Biochemist: How does a small protein hold on to a site where oily, aromatic side chains lie among charged ones? It has to cover the rings without stranding the charges. The target is alpha-ribazole phosphatase from Bacteroidales, or possibly one domain of it.

Target sequence: MKLTLIRHTTPDVPKGTIYGKTDVLLKSTFEAEAEIVRMNIGDNKFDRVFTSPLTRCRRLAEFCGFGYADVDDNLAEMDFGDWEMKSYAEIEEHQLEEYFNDWRHKVTPGGESFEDHQRRVRVFINECIRDGYKSVLCFTHGGTILHAMILAGSIDDERPFDHIPAFGSMVNIEVTEPLI

Starting minibinder, 94 residues: MERRREEIRRAIREYIEDISEEDAREIVDLLFRVAGRDGNLSPADFPHTDLLDPDPDGFYILIRILLRRYGKDNPEEAAEVMKEVEEILRRYRR

Co-folded model of the target and the binder:
């Protein structure tokens, strides 16, 4: 299966603000960025098109001509729970320290872990393979794309955050067997 | 050693977009004085994601966390390094 993953355009979020599951606003540059995404998609055809439920992905899908895209909750960004829309200074430093000492496994208060997010991305990809899709387009998020690349073996997971794709960029991966 | 320092310096520039080359180098040199002895400090200690992308104030907190981890055996030196890093970061904090 060929999986084409698009990271949404730049959101309207102040630098230093933690966000993932929060449905943040579109930036005034949305249409200009989305036009570049639409041009990069071009005339490529897909057996199925999916989008994250979040507005920044759904609006990009609509702009690019994929308003019919199926919403899949497994494509959403990481849920940071109680940390959503906070700066580092608004979080108890001991909680930040515990998280950064074990960020792969640590669950944020009321949220999910890095590995929890990866698990639901694996579920999504395996469902697409099971359903027999050959070419799938997804409008999704940086963390979701990162997990897809790790699961496909396109990158190692020693320094995963070095591989976060740019806003509005497109990543293609091949997945021939169900992921374990 | 120089490759690891360069990688960490690159990570710092992603956290603080407009940081000068001299200031980024000085921060790395200060951190290696406490935390970088024989491979203790690595680029993996500086995760960068747009979702957890600290501003200069958030980066200051991250540095404090790292100095607590790596400076446990030298708390006075870690405190001195923290003050020097804080002075540099004050140029970029809002």
């Amino acid at each position: 299966m060929k999986l084409t993953l698009i990271r949404h355009t730049t959101p309207d979020v102040p630098k230093g603000t933690i966000y993932g599951k929060t449905d943040v606003l579109l930036k005034s540059t949305f249409e200009a960025e989305a036009e570049i995404v639409r041009m990069n998609i071009g005339d490529n055809k897909f057996d199925r098109v999916f989008t994250s439920p979040l507005t920044r992905c759904r609006r990009l899908a609509e702009f690019c001509g994929f308003g019919y895209a199926d919403v899949d909750d497994n494509l959403a960004e990481m849920d940071f729970g109680d940390w959503e829309m906070k700066s580092y200074a608004e979080i108890e430093e001991h909680q930040l320290e515990e998280y950064f000492n074990d960020w792969r496994h640590k669950v944020t208060p009321g949220g999910e872990s890095f590995e929890d997010h990866q698990r639901r991305v694996r579920v999504f990809i395996n469902e697409c393979i099971r359903d027999g899709y050959k070419s799938v387009l997804c409008f999704t998020h940086g963390g979701t794309i990162l997990h897809a690349m790790i699961l496909a073996g396109s990158i190692d997971d020693e320094r995963p955050f070095d591989h976060i794709p740019a806003f509005g960029s497109m990543v293609n991966i091949e997945v021939t067997e169900p992921l374990i | 050693m120089e490759r690891r320092r360069e990688e960490i310096r690159r990570a710092i520039r992603e956290y603080i977009e407009d940081i000068s080359e001299e200031d980024a180098r000085e921060i790395v040199d200060l951190l290696f004085r406490v935390a970088g002895r024989d491979g203790n400090l690595s680029p993996a200690d500086f995760p960068h994601t747009d979702l957890l992308d600290p501003d200069p104030d958030g980066f200051y907190i991250l540095i404090r966390i790292l100095l607590r981890r790596y400076g446990k055996d030298n708390p006075e030196e870690a405190a001195e390094v923290m003050k020097e890093v804080e002075e540099i970061l004050r140029r970029y904090r809002r």

Structural biologist: Every structure and outcome here is predicted, with no binding measurements behind it. In the starting model, a binder loop around residues 47 to 55 lies across the target's aromatic groups, while helix 3 faces the target's Glu93 and Glu97. Each round is judged against the template, the best design so far.

Biochemist: What's the likely effect of lysine in place of the binder's Glu14, with glutamate in place of Asp55?

Structural biologist: Likely a loss in binding. Lys14 gains a salt bridge to the target's Asp162, but where Asp55 rests against the target's Gly16, Glu55 only grazes Gly16 and Lys15. Neither replacement can be blamed alone, and the starting design remains the template.

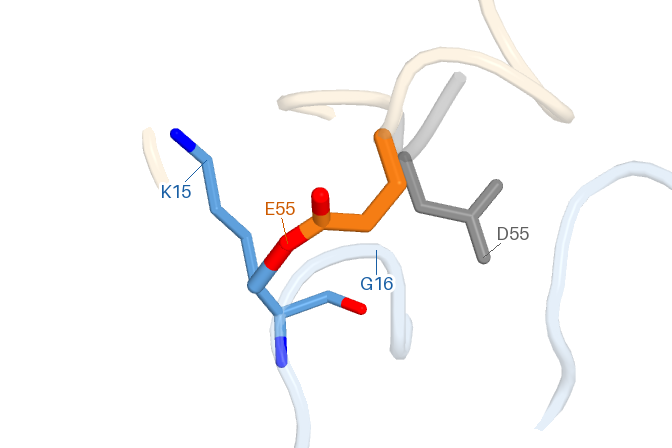
Glutamate in place of Asp55 near the target's Lys15 and Gly16, with the old side chain gray, the new one orange and target residues blue. In every panel, a dashed line is a polar contact in that particular model; the description keeps to bonds found in a majority of the models.

Biochemist: Say what aspartate in place of Asn40 does to the interaction.

Structural biologist: It is predicted to loosen it. Neither side chain at this loop position keeps a steady hold on the target, so the contacts don't explain the loss.

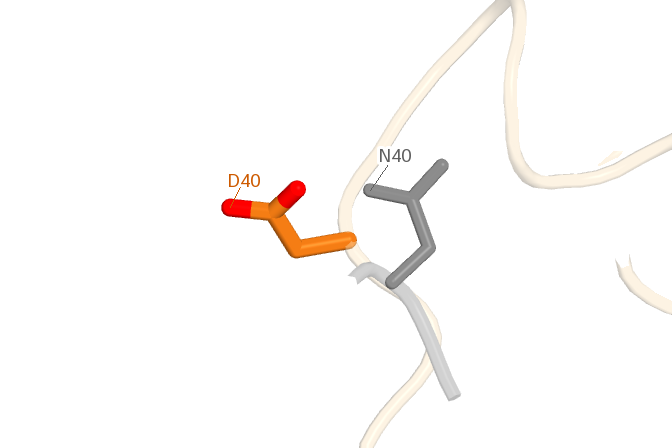
Aspartate in place of Asn40, with no target residue close enough to draw.

Biochemist: What happens to affinity when threonine goes in place of Ile65?

Structural biologist: Predicted affinity falls sharply. Ile65, on helix 3, nestles against the target's Leu96, Glu93 and Glu97; with threonine, the binder has no reliable placement. A shorter, more polar side chain probably covers that leucine and the glutamates' carbon stems poorly.

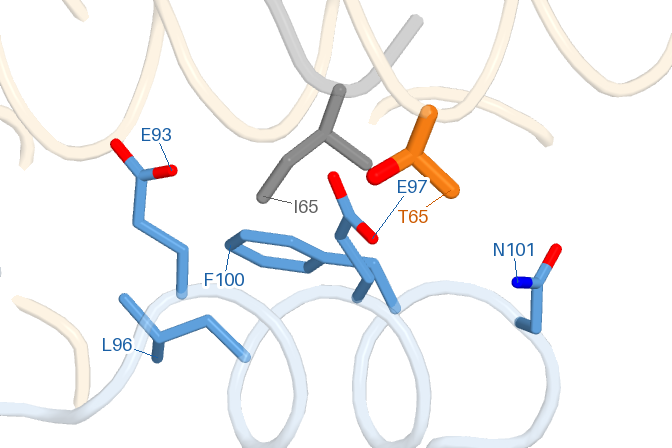
Threonine in place of Ile65, with the target's Glu93, Leu96, Glu97, Phe100 and Asn101.

Biochemist: Should threonine in place of the binder's Glu7 be considered a gain-of-binding variant?

Structural biologist: Yes, it gains binding in the model and becomes the template. On helix 1, a salt bridge to the target's Arg159 gives way to a hydrogen bond with the same residue. The binder's Pro43 leaves that arginine and its Arg3 comes near, but Thr49 now reaches the target's Ile164, and Leu51 makes a backbone hydrogen bond with the target's Tyr19. The benefit may come from a better-seated loop.

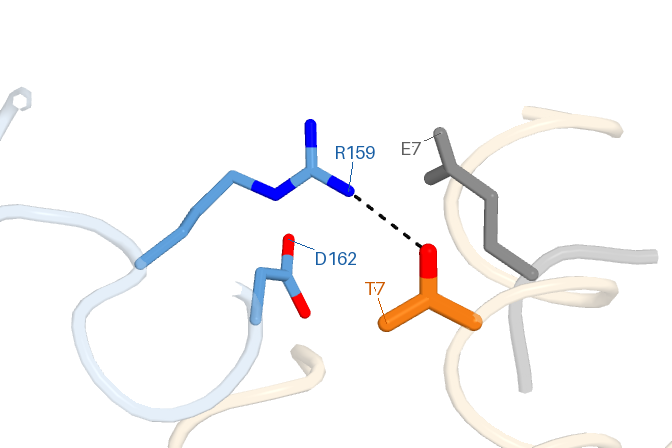
Threonine in place of Glu7, with the target's Arg159 and Asp162.

Biochemist: What's the likely effect of alanine in place of Pro47?

Structural biologist: Likely a large loss in binding. The proline sits against the target's Phe100, whereas alanine meets Trp103 and Phe161. The binder's His48 and Thr49 both lose their packing against Phe161, and His48 moves to Phe100. Proline's ring restricts the backbone, so it may be setting the shape of this loop.

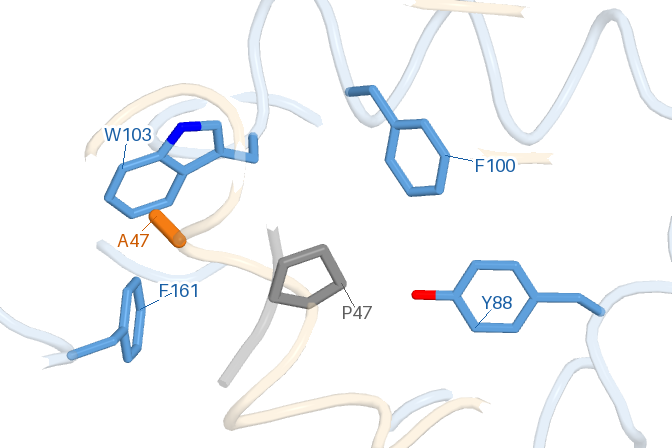
Alanine in place of Pro47, with the target's Tyr88, Phe100, Trp103 and Phe161.

Biochemist: Say what asparagine in place of the binder's Tyr15, with glutamine in place of Ile61, does to the interaction.

Structural biologist: The prediction is a much looser interaction, with no dependable docking. Tyr15, on helix 1, only brushes the target's Lys15, while Ile61, on helix 3, fits against its Tyr88, Ala89 and Glu93. A polar amide may suit that patch badly, though losing the tyrosine could also matter.

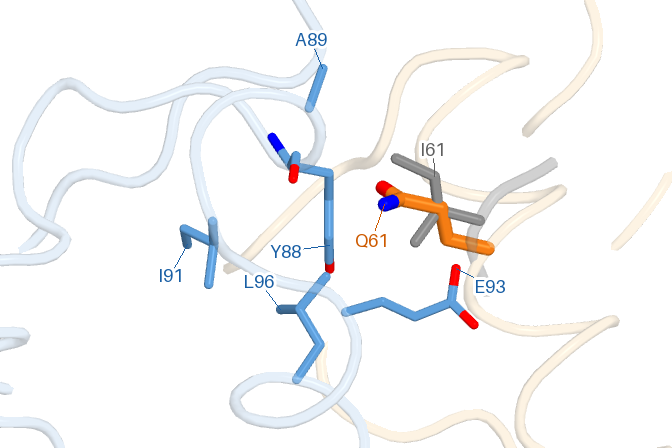
Glutamine in place of Ile61, with the target's Tyr88, Ala89, Ile91, Glu93 and Leu96.

Biochemist: What happens to affinity with aspartate in place of Leu52?

Structural biologist: Computed affinity drops steeply. This loop leucine is tucked among the target's Ile18, Phe80, Tyr99 and Phe100, with a backbone hydrogen bond to Tyr88. The aspartate variant cannot be positioned with confidence, presumably because a carboxylate is costly to strip of water and bury among such groups.

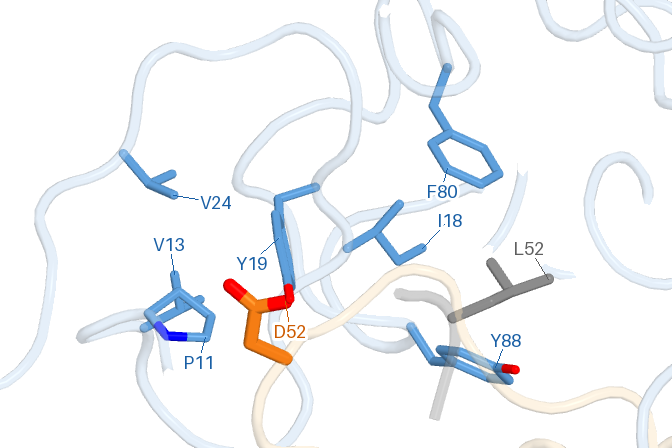
Aspartate in place of Leu52, laid onto the earlier design's pose, with the target's Pro11, Val13, Ile18, Tyr19, Val24, Phe80 and Tyr88.

Biochemist: Should phenylalanine in place of Thr49, with isoleucine in place of Pro54, count as a gain of binding?

Structural biologist: No, it is predicted to lose a great deal. Thr49 lies against the target's Phe161 and Ile164, but the bulkier phenylalanine only skims Ile164. Ile54 keeps the proline's contact with the target's Tyr88. Although the binder's Asp53 gains contacts with the target's Lys15 and Gly16, Leu51 loses both its packing and its hydrogen bond with Tyr19. Either replacement could be displacing the loop.

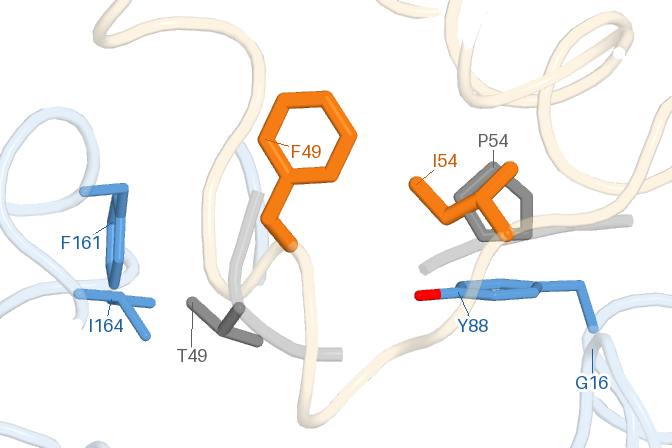
Phenylalanine in place of Thr49 and isoleucine in place of Pro54, with the target's Gly16, Tyr88, Phe161 and Ile164.

Biochemist: What's the likely effect of methionine in place of Leu62?

Structural biologist: Likely a heavy loss in binding. From helix 3, leucine presses on the target's Phe100, while methionine finds no lasting contact. The binder's Thr49 also slips off the target's Ile164, and its Pro43 settles against Arg159. Being hydrophobic seems insufficient here; leucine's branched shape may matter.

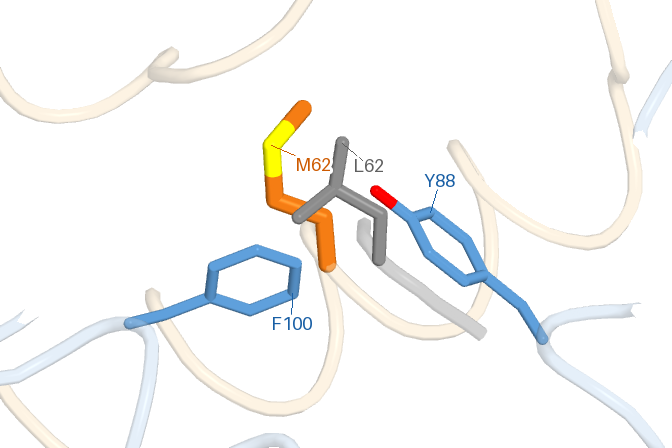
Methionine in place of Leu62, with the target's Tyr88 and Phe100.

Biochemist: Say what leucine in place of Pro54 does to the interaction.

Structural biologist: It loosens it greatly in the model. Leucine still touches the target's Tyr88, yet the binder's Leu51 again parts from the target's Tyr19, as it does in the variant carrying Ile54. This time there is no accompanying replacement, which suggests that proline's rigidity keeps the nearby backbone aligned.

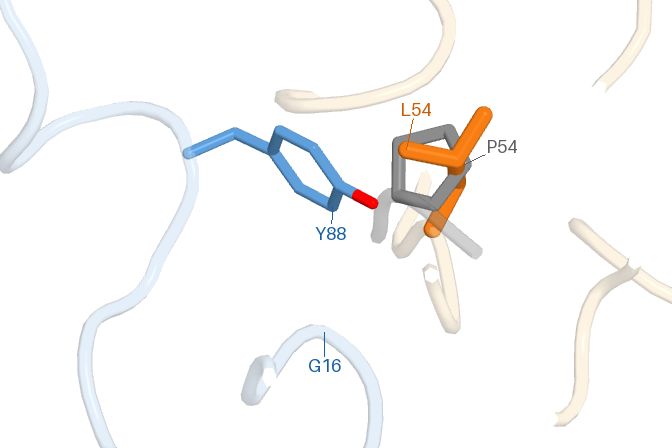
Leucine in place of Pro54, with the target's Gly16 and Tyr88.

Biochemist: What happens to affinity with valine in place of the binder's Thr7 and glutamine in place of Ile61?

Structural biologist: Expected affinity falls a long way, and the binder's position becomes uncertain. Valine lacks the hydroxyl for threonine's hydrogen bond to the target's Arg159, and glutamine again brings polarity to the patch by the target's Tyr88 and Ala89. Both variants with Gln61 fare badly, making it a suspect, but neither isolates it.

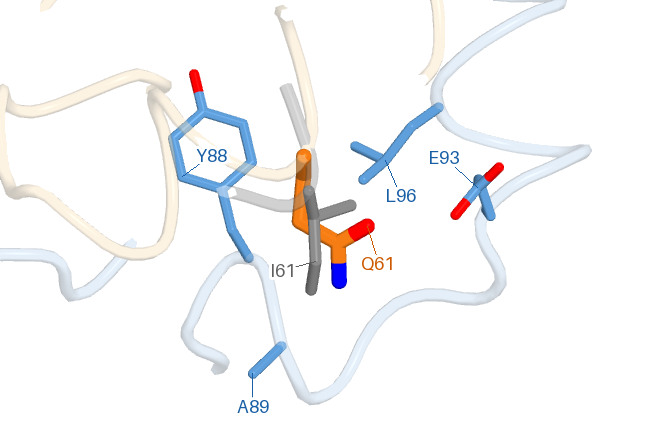
Glutamine in place of Ile61, with the target's Tyr88, Ala89, Glu93 and Leu96.

Biochemist: Is aspartate in place of Ser42, with valine in place of Leu51, a gain-of-binding variant?

Structural biologist: Yes, a predicted gain, and both enter the template. Ser42 has no regular partner, and Asp42 only just reaches the target's Glu158. Val51 preserves leucine's contacts with the target's Tyr19, Glu77 and Phe80, including the backbone bond to Tyr19. The binder's Thr49 adds a backbone hydrogen bond to the target's Arg7, and Pro43 returns to Arg159. The loop may settle better, but the credit belongs to the pair.

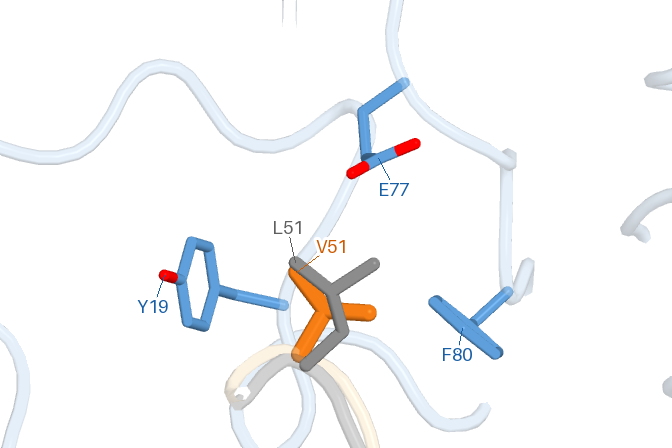
Valine in place of Leu51, with the target's Tyr19, Glu77 and Phe80.

Biochemist: What's the likely effect of aspartate in place of Leu62?

Structural biologist: Likely a severe loss in binding. Leucine's contact with the target's Phe100 gives way to a complex with no trustworthy arrangement. Charge probably suits that ring poorly, and given the methionine result, the position appears to need both nonpolar character and the proper shape.

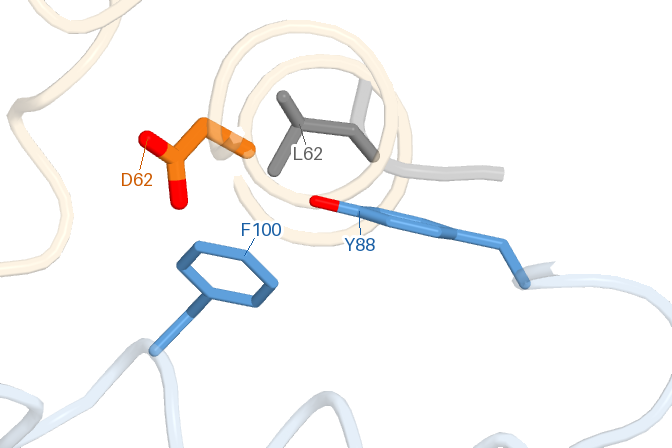
Aspartate in place of Leu62, laid onto the earlier design's pose, with the target's Tyr88 and Phe100.

Biochemist: Say what proline in place of Asp53, with glutamate in place of Arg64, does to the interaction.

Structural biologist: It is modelled as far looser, with no clear binding mode. Asp53 makes only glancing contact with the target's Gly16 and Tyr88, but proline could distort the loop beside Leu52. On helix 3, Arg64 forms a salt bridge with the target's Glu93, which glutamate would be expected to repel. Their effects can't be separated.

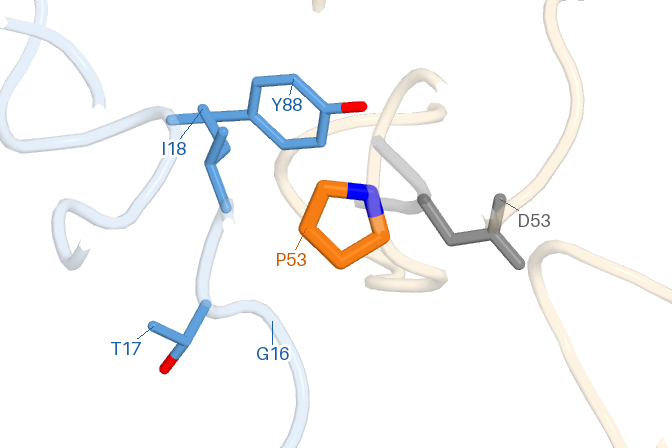
Proline in place of Asp53, with the target's Gly16, Thr17, Ile18 and Tyr88.

Biochemist: What happens to affinity with valine in place of Leu41?

Structural biologist: Predicted affinity rises, and this becomes the template. Neither side chain at this loop position engages the target consistently, so the contacts leave the gain unexplained.

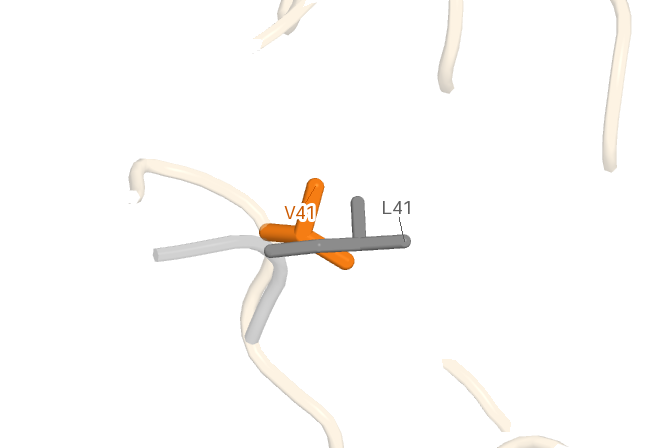
Valine in place of Leu41, with no target residue near enough to draw.

Biochemist: Which design comes out best overall?

Structural biologist: That one, carrying Thr7, Val41, Asp42 and Val51. Its predicted binding is far better than the start's, and its interface is modelled with confidence. The binder's Thr7 now hydrogen-bonds to the target's Asp162, which also forms a salt bridge with the binder's Arg10.

Final sequence: MERRRETIRRAIREYIEDISEEDAREIVDLLFRVAGRDGNVDPADFPHTDVLDPDPDGFYILIRILLRRYGKDNPEEAAEVMKEVEEILRRYRR

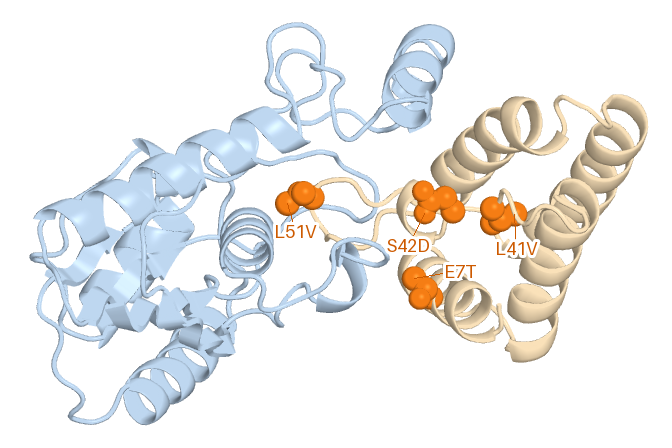
The whole final complex, with the target pale blue, the binder pale orange and side chains that differ from the start as orange spheres.

Biochemist: So what does this target want from a binder?

Structural biologist: The predictions favor a firmly shaped loop, with prolines at 47 and 54 against the target's Phe100 and Tyr88. Between them, a small Thr49 meets the target's Phe161 and Ile164, Asp50 pairs with its Arg7, Val51 bonds backbone to backbone with its Tyr19, and Leu52 fills the hydrophobic pocket by its Phe80. On helix 3, they favor branched nonpolar side chains at 62, 65 and probably 61, with Arg64 and Arg68 facing the target's glutamates. On helix 1, threonine is preferred to glutamate at 7.

They argue against putting charge or polarity into the hydrophobic contacts, replacing either proline, or assuming that one greasy side chain can stand in for another. Even binder positions 40 and 41, with no steady target contact, shift predicted binding, so they shouldn't be treated as free to change.